Shaping a helical minibinder against a phage head-tail adapter protein

The binder covered a surface of a bacterial phage head-tail adapter protein made up of its N-terminal segment, an adjoining helix, and several strands with their loops. Aromatic and aliphatic side chains lay across the middle, with acidic residues near the edges.

Target sequence: MVNLDIQSIANEIDYYGTSVTVTEILDKTYSDWGDASYSTQNVTKTAFVQVLSQEDELVKEGIFQSGDKIFWFKGNESGIVRGNRIYHDSKWYEIVEVINHDVAGTTFIIEARAKKI

Starting minibinder, 72 residues: NNKEELQEVYKILKQTIKKLIEEVKEVEEAAAEAAGDPEAVAAIEEAVEESVQKLLEEIKQILKLWKELQEQ

Structure prediction before any mutation:
């Protein structure tokens, strides 16, 4: 079995990355009347932030626009899913695609592609 | 100033991630082909371990460079 030092990559991200706020959509709850309500939770997480520009293939293909962002999280980070929102640099972004980069069945880095709202 | 350098860092990071994933996948496929021979499986996995660890170190160096470029 290949030995993977995934914790050292997570530590590098935690040490060098920047703070972002992730708004996580939590499970719905029901009132006594059966009404559904949704709760959210704001959690500060550490990421590397890539600002997309016209040079990026995702922008050239028309899928994203200049100024959209890719957030790179440690592989064991929770709450990085489509539909959750990220606050960074006084702007909001919605996660529209998540790529969990896996090796040997373990995610070592998460690429969250997010569109500016 | 650093915009071109940051674009190169993003590119190298993606390339290095791809290379790591591909090398481990190739090892897993070779090990699956040799599954009837545990000694062959162990030899295949051991032979690639150094290369995989080197790629992990490269990813960490890329992240450090990314941080250094952002501080400029």
């Amino acid at each position: 079995m290949v030995n993977l030092d995934i914790q050292s990559i997570a530590n590098e991200i935690d040490y060098y990355g920047t703070s972002v706020t992730v708004t996580e959509i939590l499970d719905k709850t029901y009132s006594d009347w059966g009404d559904a309500s949704y709760s959210t939770q704001n959690v500060t997480k550490t990421a590397f932030v890539q600002v997309l520009s016209q040079e990026d293939e995702l922008v050239k293909e028309g899928i994203f626009q200049s100024g959209d962002k890719i957030f790179w999280f440690k592989g064991n980070e929770s709450g990085i899913v489509r539909g959750n929102r990220i606050y960074h640099d006084s702007k909001w972004y919605e996660i529209v695609e998540v790529i969990n980069h896996d090796v040997a069945g373990t995610t070592f880095i998460i690429e969250a592609r997010a569109k500016k709202i | 100033n650093n915009k071109e350098e940051l674009q190169e860092v993003y590119k190298i990071l993606k390339q290095t991630i791809k290379k790591l994933i591909e090398e481990v996948k190739e090892v897993e496929e070779a090990a699956a082909e040799a599954a009837g021979d545990p000694e062959a499986v162990a030899a295949i996995e051991e032979a690639v371990e150094e290369s995989v660890q080197k790629l992990l170190e490269e990813i960490k160096q890329i992240l450090k460079l990314w941080k250094e470029l952002q501080e400029q």

Helix 1 of the binder lay over the target's W72, H101 and F108 and reached toward the loop containing E55 and D56. Helix 2 ran from the target's M1, past I9, E12 and Y16, to F48. All structures and changes in binding described here came from computation, and none was checked by experiment. In each trial, a script introduced mutations into the template, meaning the best design so far, and the variant was compared with that template.

Trial 1. With I17V, I21T, E49N and Q53H, predicted affinity decreased sharply. On helix 1, the shorter V17 kept the target's H101 and F108 and picked up I109, but no longer reached W72. T21 only grazed the target's F108, against which isoleucine had rested. On helix 2, N49 gained a hydrogen bond to the backbone of target N3, while H53 lost the one glutamine had made there. Thinner hydrophobic cover over the aromatic patch may have contributed.

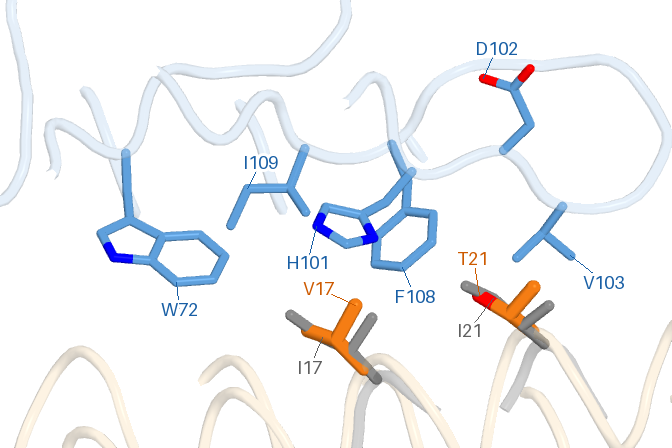
Binder mutations I17V and I21T near target W72, H101 and F108, with old side chains in gray, new ones in orange and target residues in blue. Only one of the repeated predictions is pictured each time, with dashes for its possible hydrogen bonds; a bond that most other predictions lack is treated as absent in the text.

Trial 2. The variant carrying K14R, V24L, E45R and K64Q ranked far below the template. R14 behaved like the lysine, lying against the target's W72 and pairing with E111 near the like-charged R113. L24 kept target V103 but lost A104, and Q64 left target Y16 to hydrogen-bond with E12. R45 gave up both the packing and the backbone hydrogen bond that glutamate had made with target M1. Loosening that end of the interface was one plausible cost.

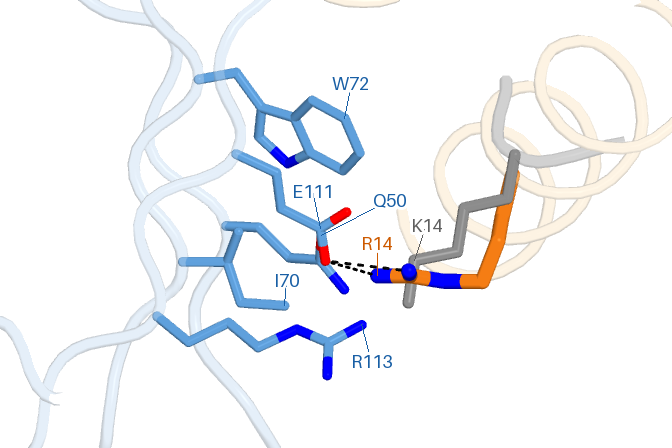
Binder mutation K14R beside target W72, E111 and R113.

Trial 3. Q7R and K67G together underperformed in silico. Near the start of helix 1, R7 exchanged glutamine's hydrogen bond to target D56 for one to S53 and a salt bridge with E55, a reasonable match for an acidic loop. Late in helix 2, G67 lacked the side chain that had leaned on target Y16. That loss, along with glycine's tendency to loosen helices, may have outweighed the new charge pair.

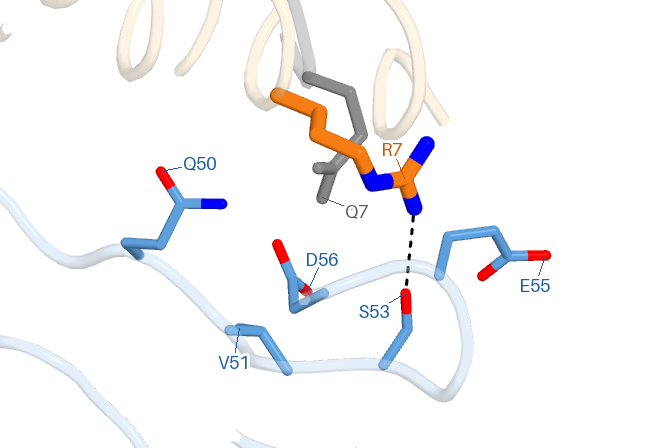
Binder mutation Q7R with target S53, E55 and D56.

Trial 4. Y10R, K64R, L65E and W66L were predicted to destabilize the complex greatly. R10 still lay against the target's Q50 and formed a salt bridge with D56, but brought positive charge close to R113. R64 kept target Y16 and added a salt bridge with E12, while position 65 had no lasting contact before or after. The binder's W66 had spanned target F48, V49, Q50 and W72, whereas leucine retained only Q50. New salt bridges were evidently not enough, although the cost could not be assigned to any one mutation.

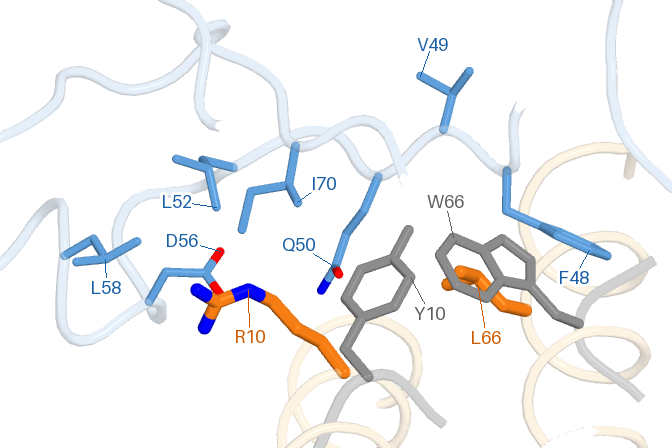
Binder mutations Y10R and W66L near target F48, V49, Q50 and D56.

Trial 5. The combination I17Q, I21V, E45V and K64S was expected to be a much weaker binder. It could not be placed reliably on the target, so its contacts were unknown. In the template, the two isoleucines sat on target F108, E45 held M1, and K64 rested on Y16. Putting a polar amide on the aromatic patch while shortening the other side chains probably weakened several supports at once.

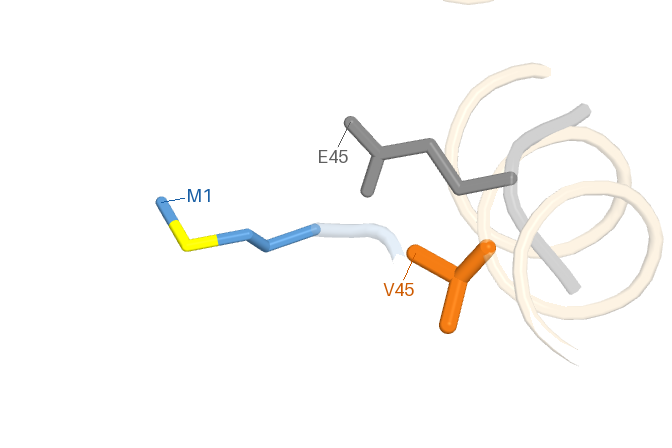
Binder mutation E45V beside target M1, with the variant superimposed on the template's pose.

Trial 6. E45Q and L63I, both conservative mutations, lowered predicted affinity substantially. Q45 preserved the hydrogen bond and packing with target M1, though without a negative charge. I63 stayed on the target's E12 and F48 and shifted from I13 to Y16. Such small contact changes did not explain the size of the drop. The missing charge near the target's amino terminus, or isoleucine's branching close to the helix backbone, might have mattered.

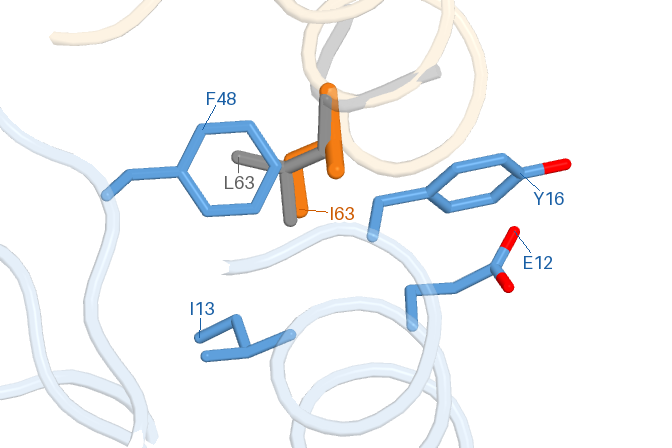
Binder mutation L63I among target E12, I13, Y16 and F48.

Trial 7. A variant with Y10Q, E49K, L56M and L63Q underperformed badly in silico, and its binding position was uncertain. The template's L56 had covered target L4, D5 and I9, and its L63 had fitted against E12, I13 and F48. Glutamine at 63 would bring a polar group into a largely nonpolar site. The variant also removed the ring that lay on target Q50 and reversed a charge near target N3, leaving several possible causes.

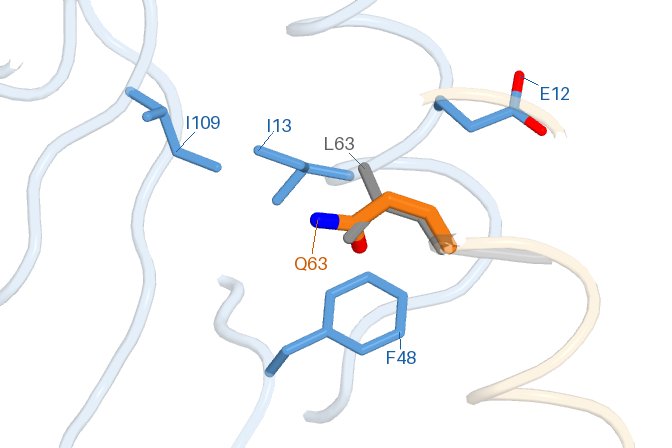
Binder mutation L63Q near target E12, I13 and F48, with the variant overlaid on the template's pose.

Trial 8. With E45R and K60N, the design ranked much lower. R45 touched target M1 but lacked glutamate's hydrogen bond to its backbone. N60 reproduced the lysine's contacts, hydrogen-bonding to the target's S8 and lying against I9 and E12, but offered no positive charge to that acidic neighborhood. Farther away, binder Q7 lost its bond to target D56, and binder K14 its salt bridge with target E111. Both mutations may have worsened the charge match.

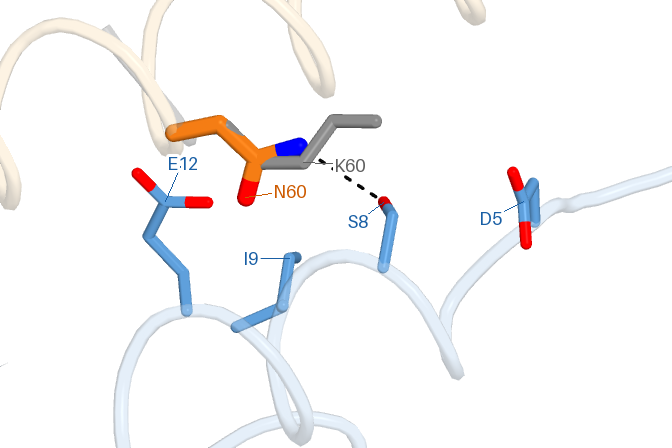
Binder mutation K60N with target D5, S8, I9 and E12.

Trial 9. Predicted affinity fell steeply with K14G, Q53M, I59V and K60R, and no dependable bound arrangement emerged. Glycine removed the side chain that had met the target's W72 and E111, and could have loosened helix 1. Methionine lacked the amide that had bonded to the backbone of target N3. Valine offered less bulk toward target I9, while arginine kept the charge at 60 in a larger shape. Their separate effects remained unknown.

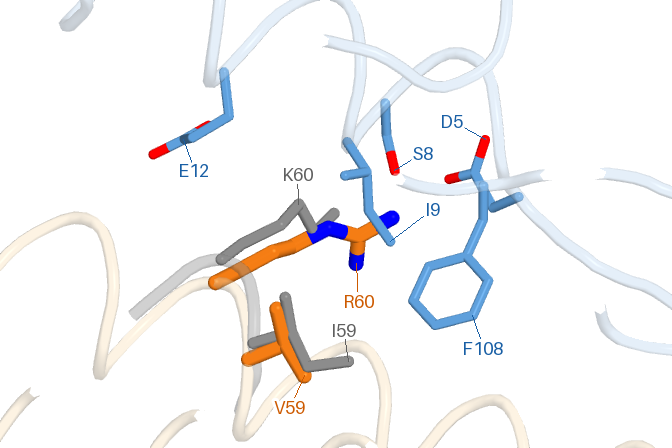
Binder mutations K60R and I59V near target S8, I9 and E12, with the variant superimposed on the template's pose.

Trial 10. Y10F, K14P, L56F and K60E were predicted to destabilize the complex severely. F10 stayed on target Q50, and F56 added target I6 to the leucine's contacts. P14 lost hold of the target's W72 and E111, and proline, which cannot donate a backbone hydrogen bond, fits poorly inside a helix. E60 still bonded to target S8 but placed an acid against E12. Helix strain and charge repulsion were the likeliest liabilities.

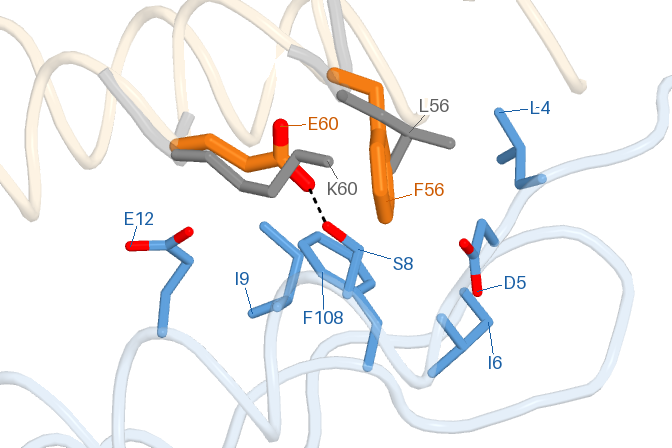
Binder mutations L56F and K60E with target L4, I6, S8, I9 and E12.

Trial 11. K3E, I17M, V52E and K67E gave a variant expected to bind far more weakly, and the model could not settle on its placement. Methionine replaced the compact isoleucine on target W72, H101 and F108 with a more flexible chain. Glutamates replaced the valine on target L4, the lysine on Y16, and the lysine that skimmed S53. So much added negative charge probably suited this acid-edged surface poorly.

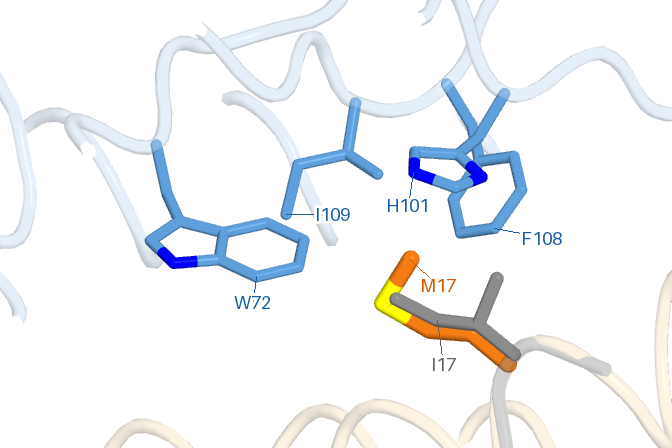
Binder mutation I17M near target W72, H101, F108 and I109.

Trial 12. The pair I21E and K64R outperformed the template in silico. On helix 1, E21 traded isoleucine's packing on target F108 for a hydrogen bond to H101, suggesting that this position could use a polar group long enough to reach the histidine. On helix 2, R64 kept target Y16 and added a salt bridge with E12, as in trial 4. Elsewhere, binder Q7 gained a hydrogen bond to target S53, and binder K14 lost its pairing with target E111. Neither mutation was tested alone, and both were carried into the new template.

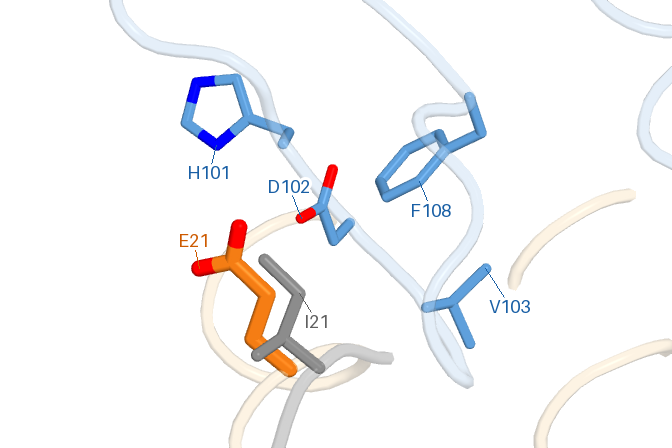
Binder mutation I21E beside target H101, D102, V103 and F108.

Trial 13. Adding Y10F and E49M decreased predicted affinity. F10 lay against target Q50 just as tyrosine had, while M49 moved from the target's N3 to V2 and L4. The extra nonpolar contact brought no net benefit. Losing the tyrosine hydroxyl or the glutamate charge could have been responsible, but the contacts did not settle the matter.

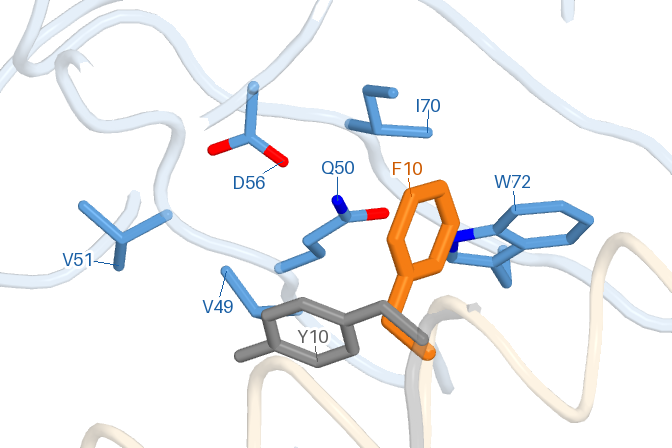
Binder mutation Y10F with target V49, Q50, D56 and W72.

Trial 14. E5R with Y10F ranked below the template. Position 5, early in helix 1, made no stable contact as either residue, and F10 again rested on target Q50. Binder Q7 lost its hydrogen bond to target D56 and binder L63 slipped off target I13, while binder E49 gained target V2. Y10F was common to this trial and the previous one, hinting that it did not help in these settings, though it was never isolated.

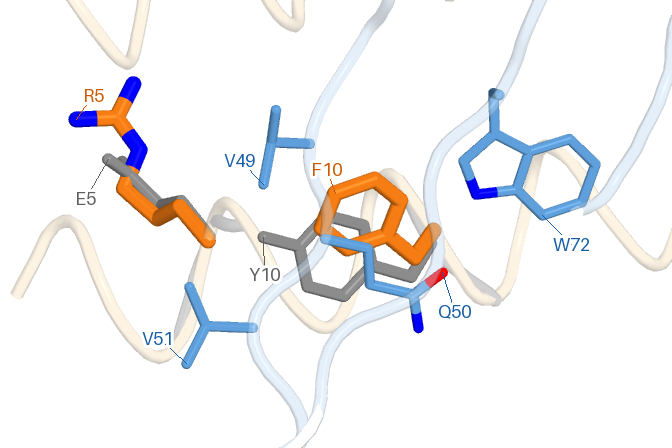
Binder mutations Y10F and E5R, with target V49, Q50, V51 and W72.

Trial 15. Q7E and I17F caused a large decrease in predicted affinity. E7 kept the hydrogen bond to target S53, but now faced D56 with a like charge where glutamine had bonded to it. F17 retained the target's W72, H101 and F108 and added I109. Repulsion at the acidic loop was a plausible cause, although the larger ring might also have fitted poorly despite its wider contact.

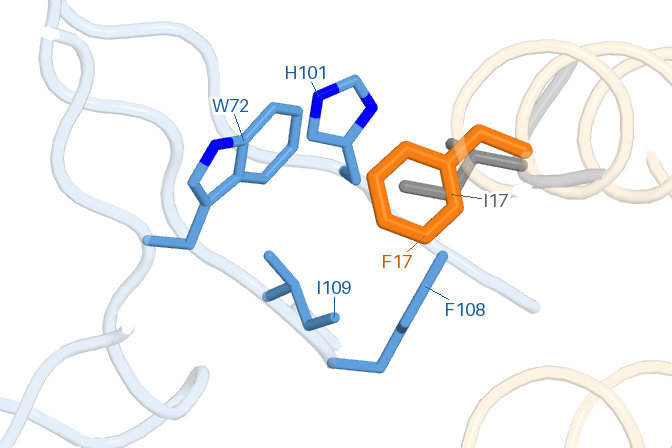
Binder mutation I17F among target W72, H101, F108 and I109.

Trial 16. The set Y10H, L13N, K14S and E21M ranked far lower and yielded no trustworthy model of the complex. The template's L13 and K14 had both lain against target W72, and short polar replacements would cover that ring poorly. H10 offered a smaller, more polar ring to target Q50, and M21 could not repeat glutamate's hydrogen bond to target H101. Helix 1 had probably lost much of its grip.

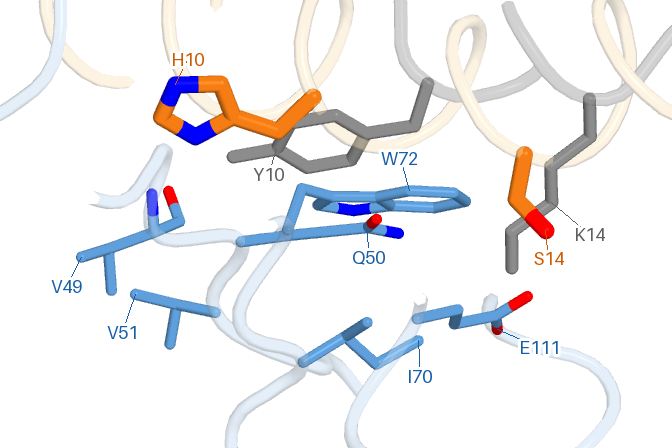
Binder mutations K14S and Y10H near target Q50, W72 and E111.

Trial 17. Q7R, Y10F, V52G and W66I produced a design expected to be a stronger binder than the template. R7 gave up glutamine's hydrogen bonds, lying instead along the target's E55 and D56 and forming a salt bridge with E55. F10 extended beyond target Q50 to V49 and W72, while I66 withdrew from those same residues and kept only F48. The smaller residue at 66 may have made room for the phenylalanine, which would explain why Y10F had not spread this way alongside W66. G52 scarcely reached target L4, an apparently tolerable loss. Binder K14 also regained its salt bridge with target E111. All four mutations were kept, with the credit belonging to the combination.

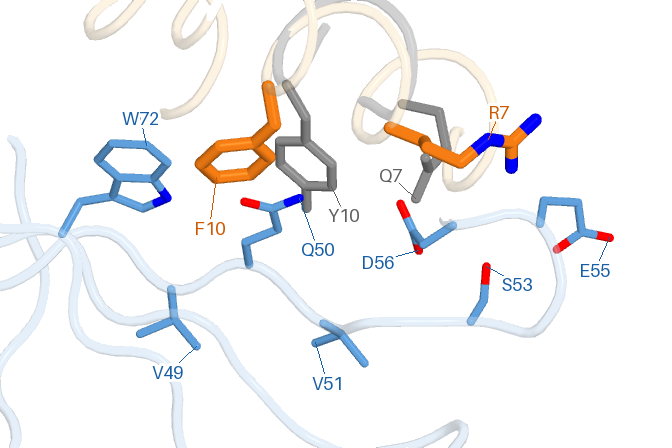
Binder mutations Q7R and Y10F with target V49, Q50, E55, D56 and W72.

The design from trial 17 was the best overall. It carried Q7R, Y10F, I21E, V52G, K64R and W66I, had a confidently modelled interface, and ranked far above the starting design.

Final sequence: NNKEELREVFKILKQTIKKLEEEVKEVEEAAAEAAGDPEAVAAIEEAVEESGQKLLEEIKQILRLIKELQEQ

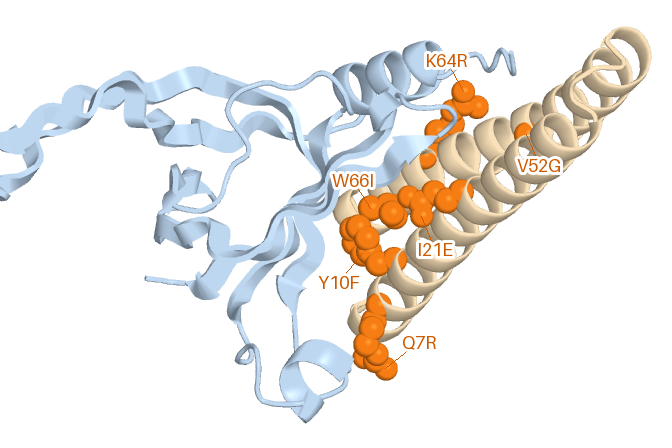
The final complex, with the target in pale blue, the binder in pale orange and side chains that differ from the start as orange spheres.

The predictions favored a nonpolar center on both binder helices, although no mutation was tested singly. On helix 1, F10, L13, I17, L20 and V24 covered the target's W72, F108 and their neighbors, and every variant that replaced I17 ranked much lower. On helix 2, L56 and I59 covered target I9, while L63 and I66 met target F48. Positions 10 and 66 appeared to share space, with phenylalanine and isoleucine as the favored pairing.

Around that center, the predictions favored long polar side chains matched to their partners: binder R7 for target E55, K14 for E111, E21 for H101, K60 for S8 near E12, and R64 for E12 and Y16. Binder E45, E49 and Q53 held the target's N-terminal backbone through hydrogen bonds. The predictions argued against acids facing the target's E12 or D56, arginine facing its M1, small polar residues over its aromatic patch, and proline or glycine at binder position 14. Added contacts or salt bridges were favored only in some combinations, so each needed judging together with its neighbors.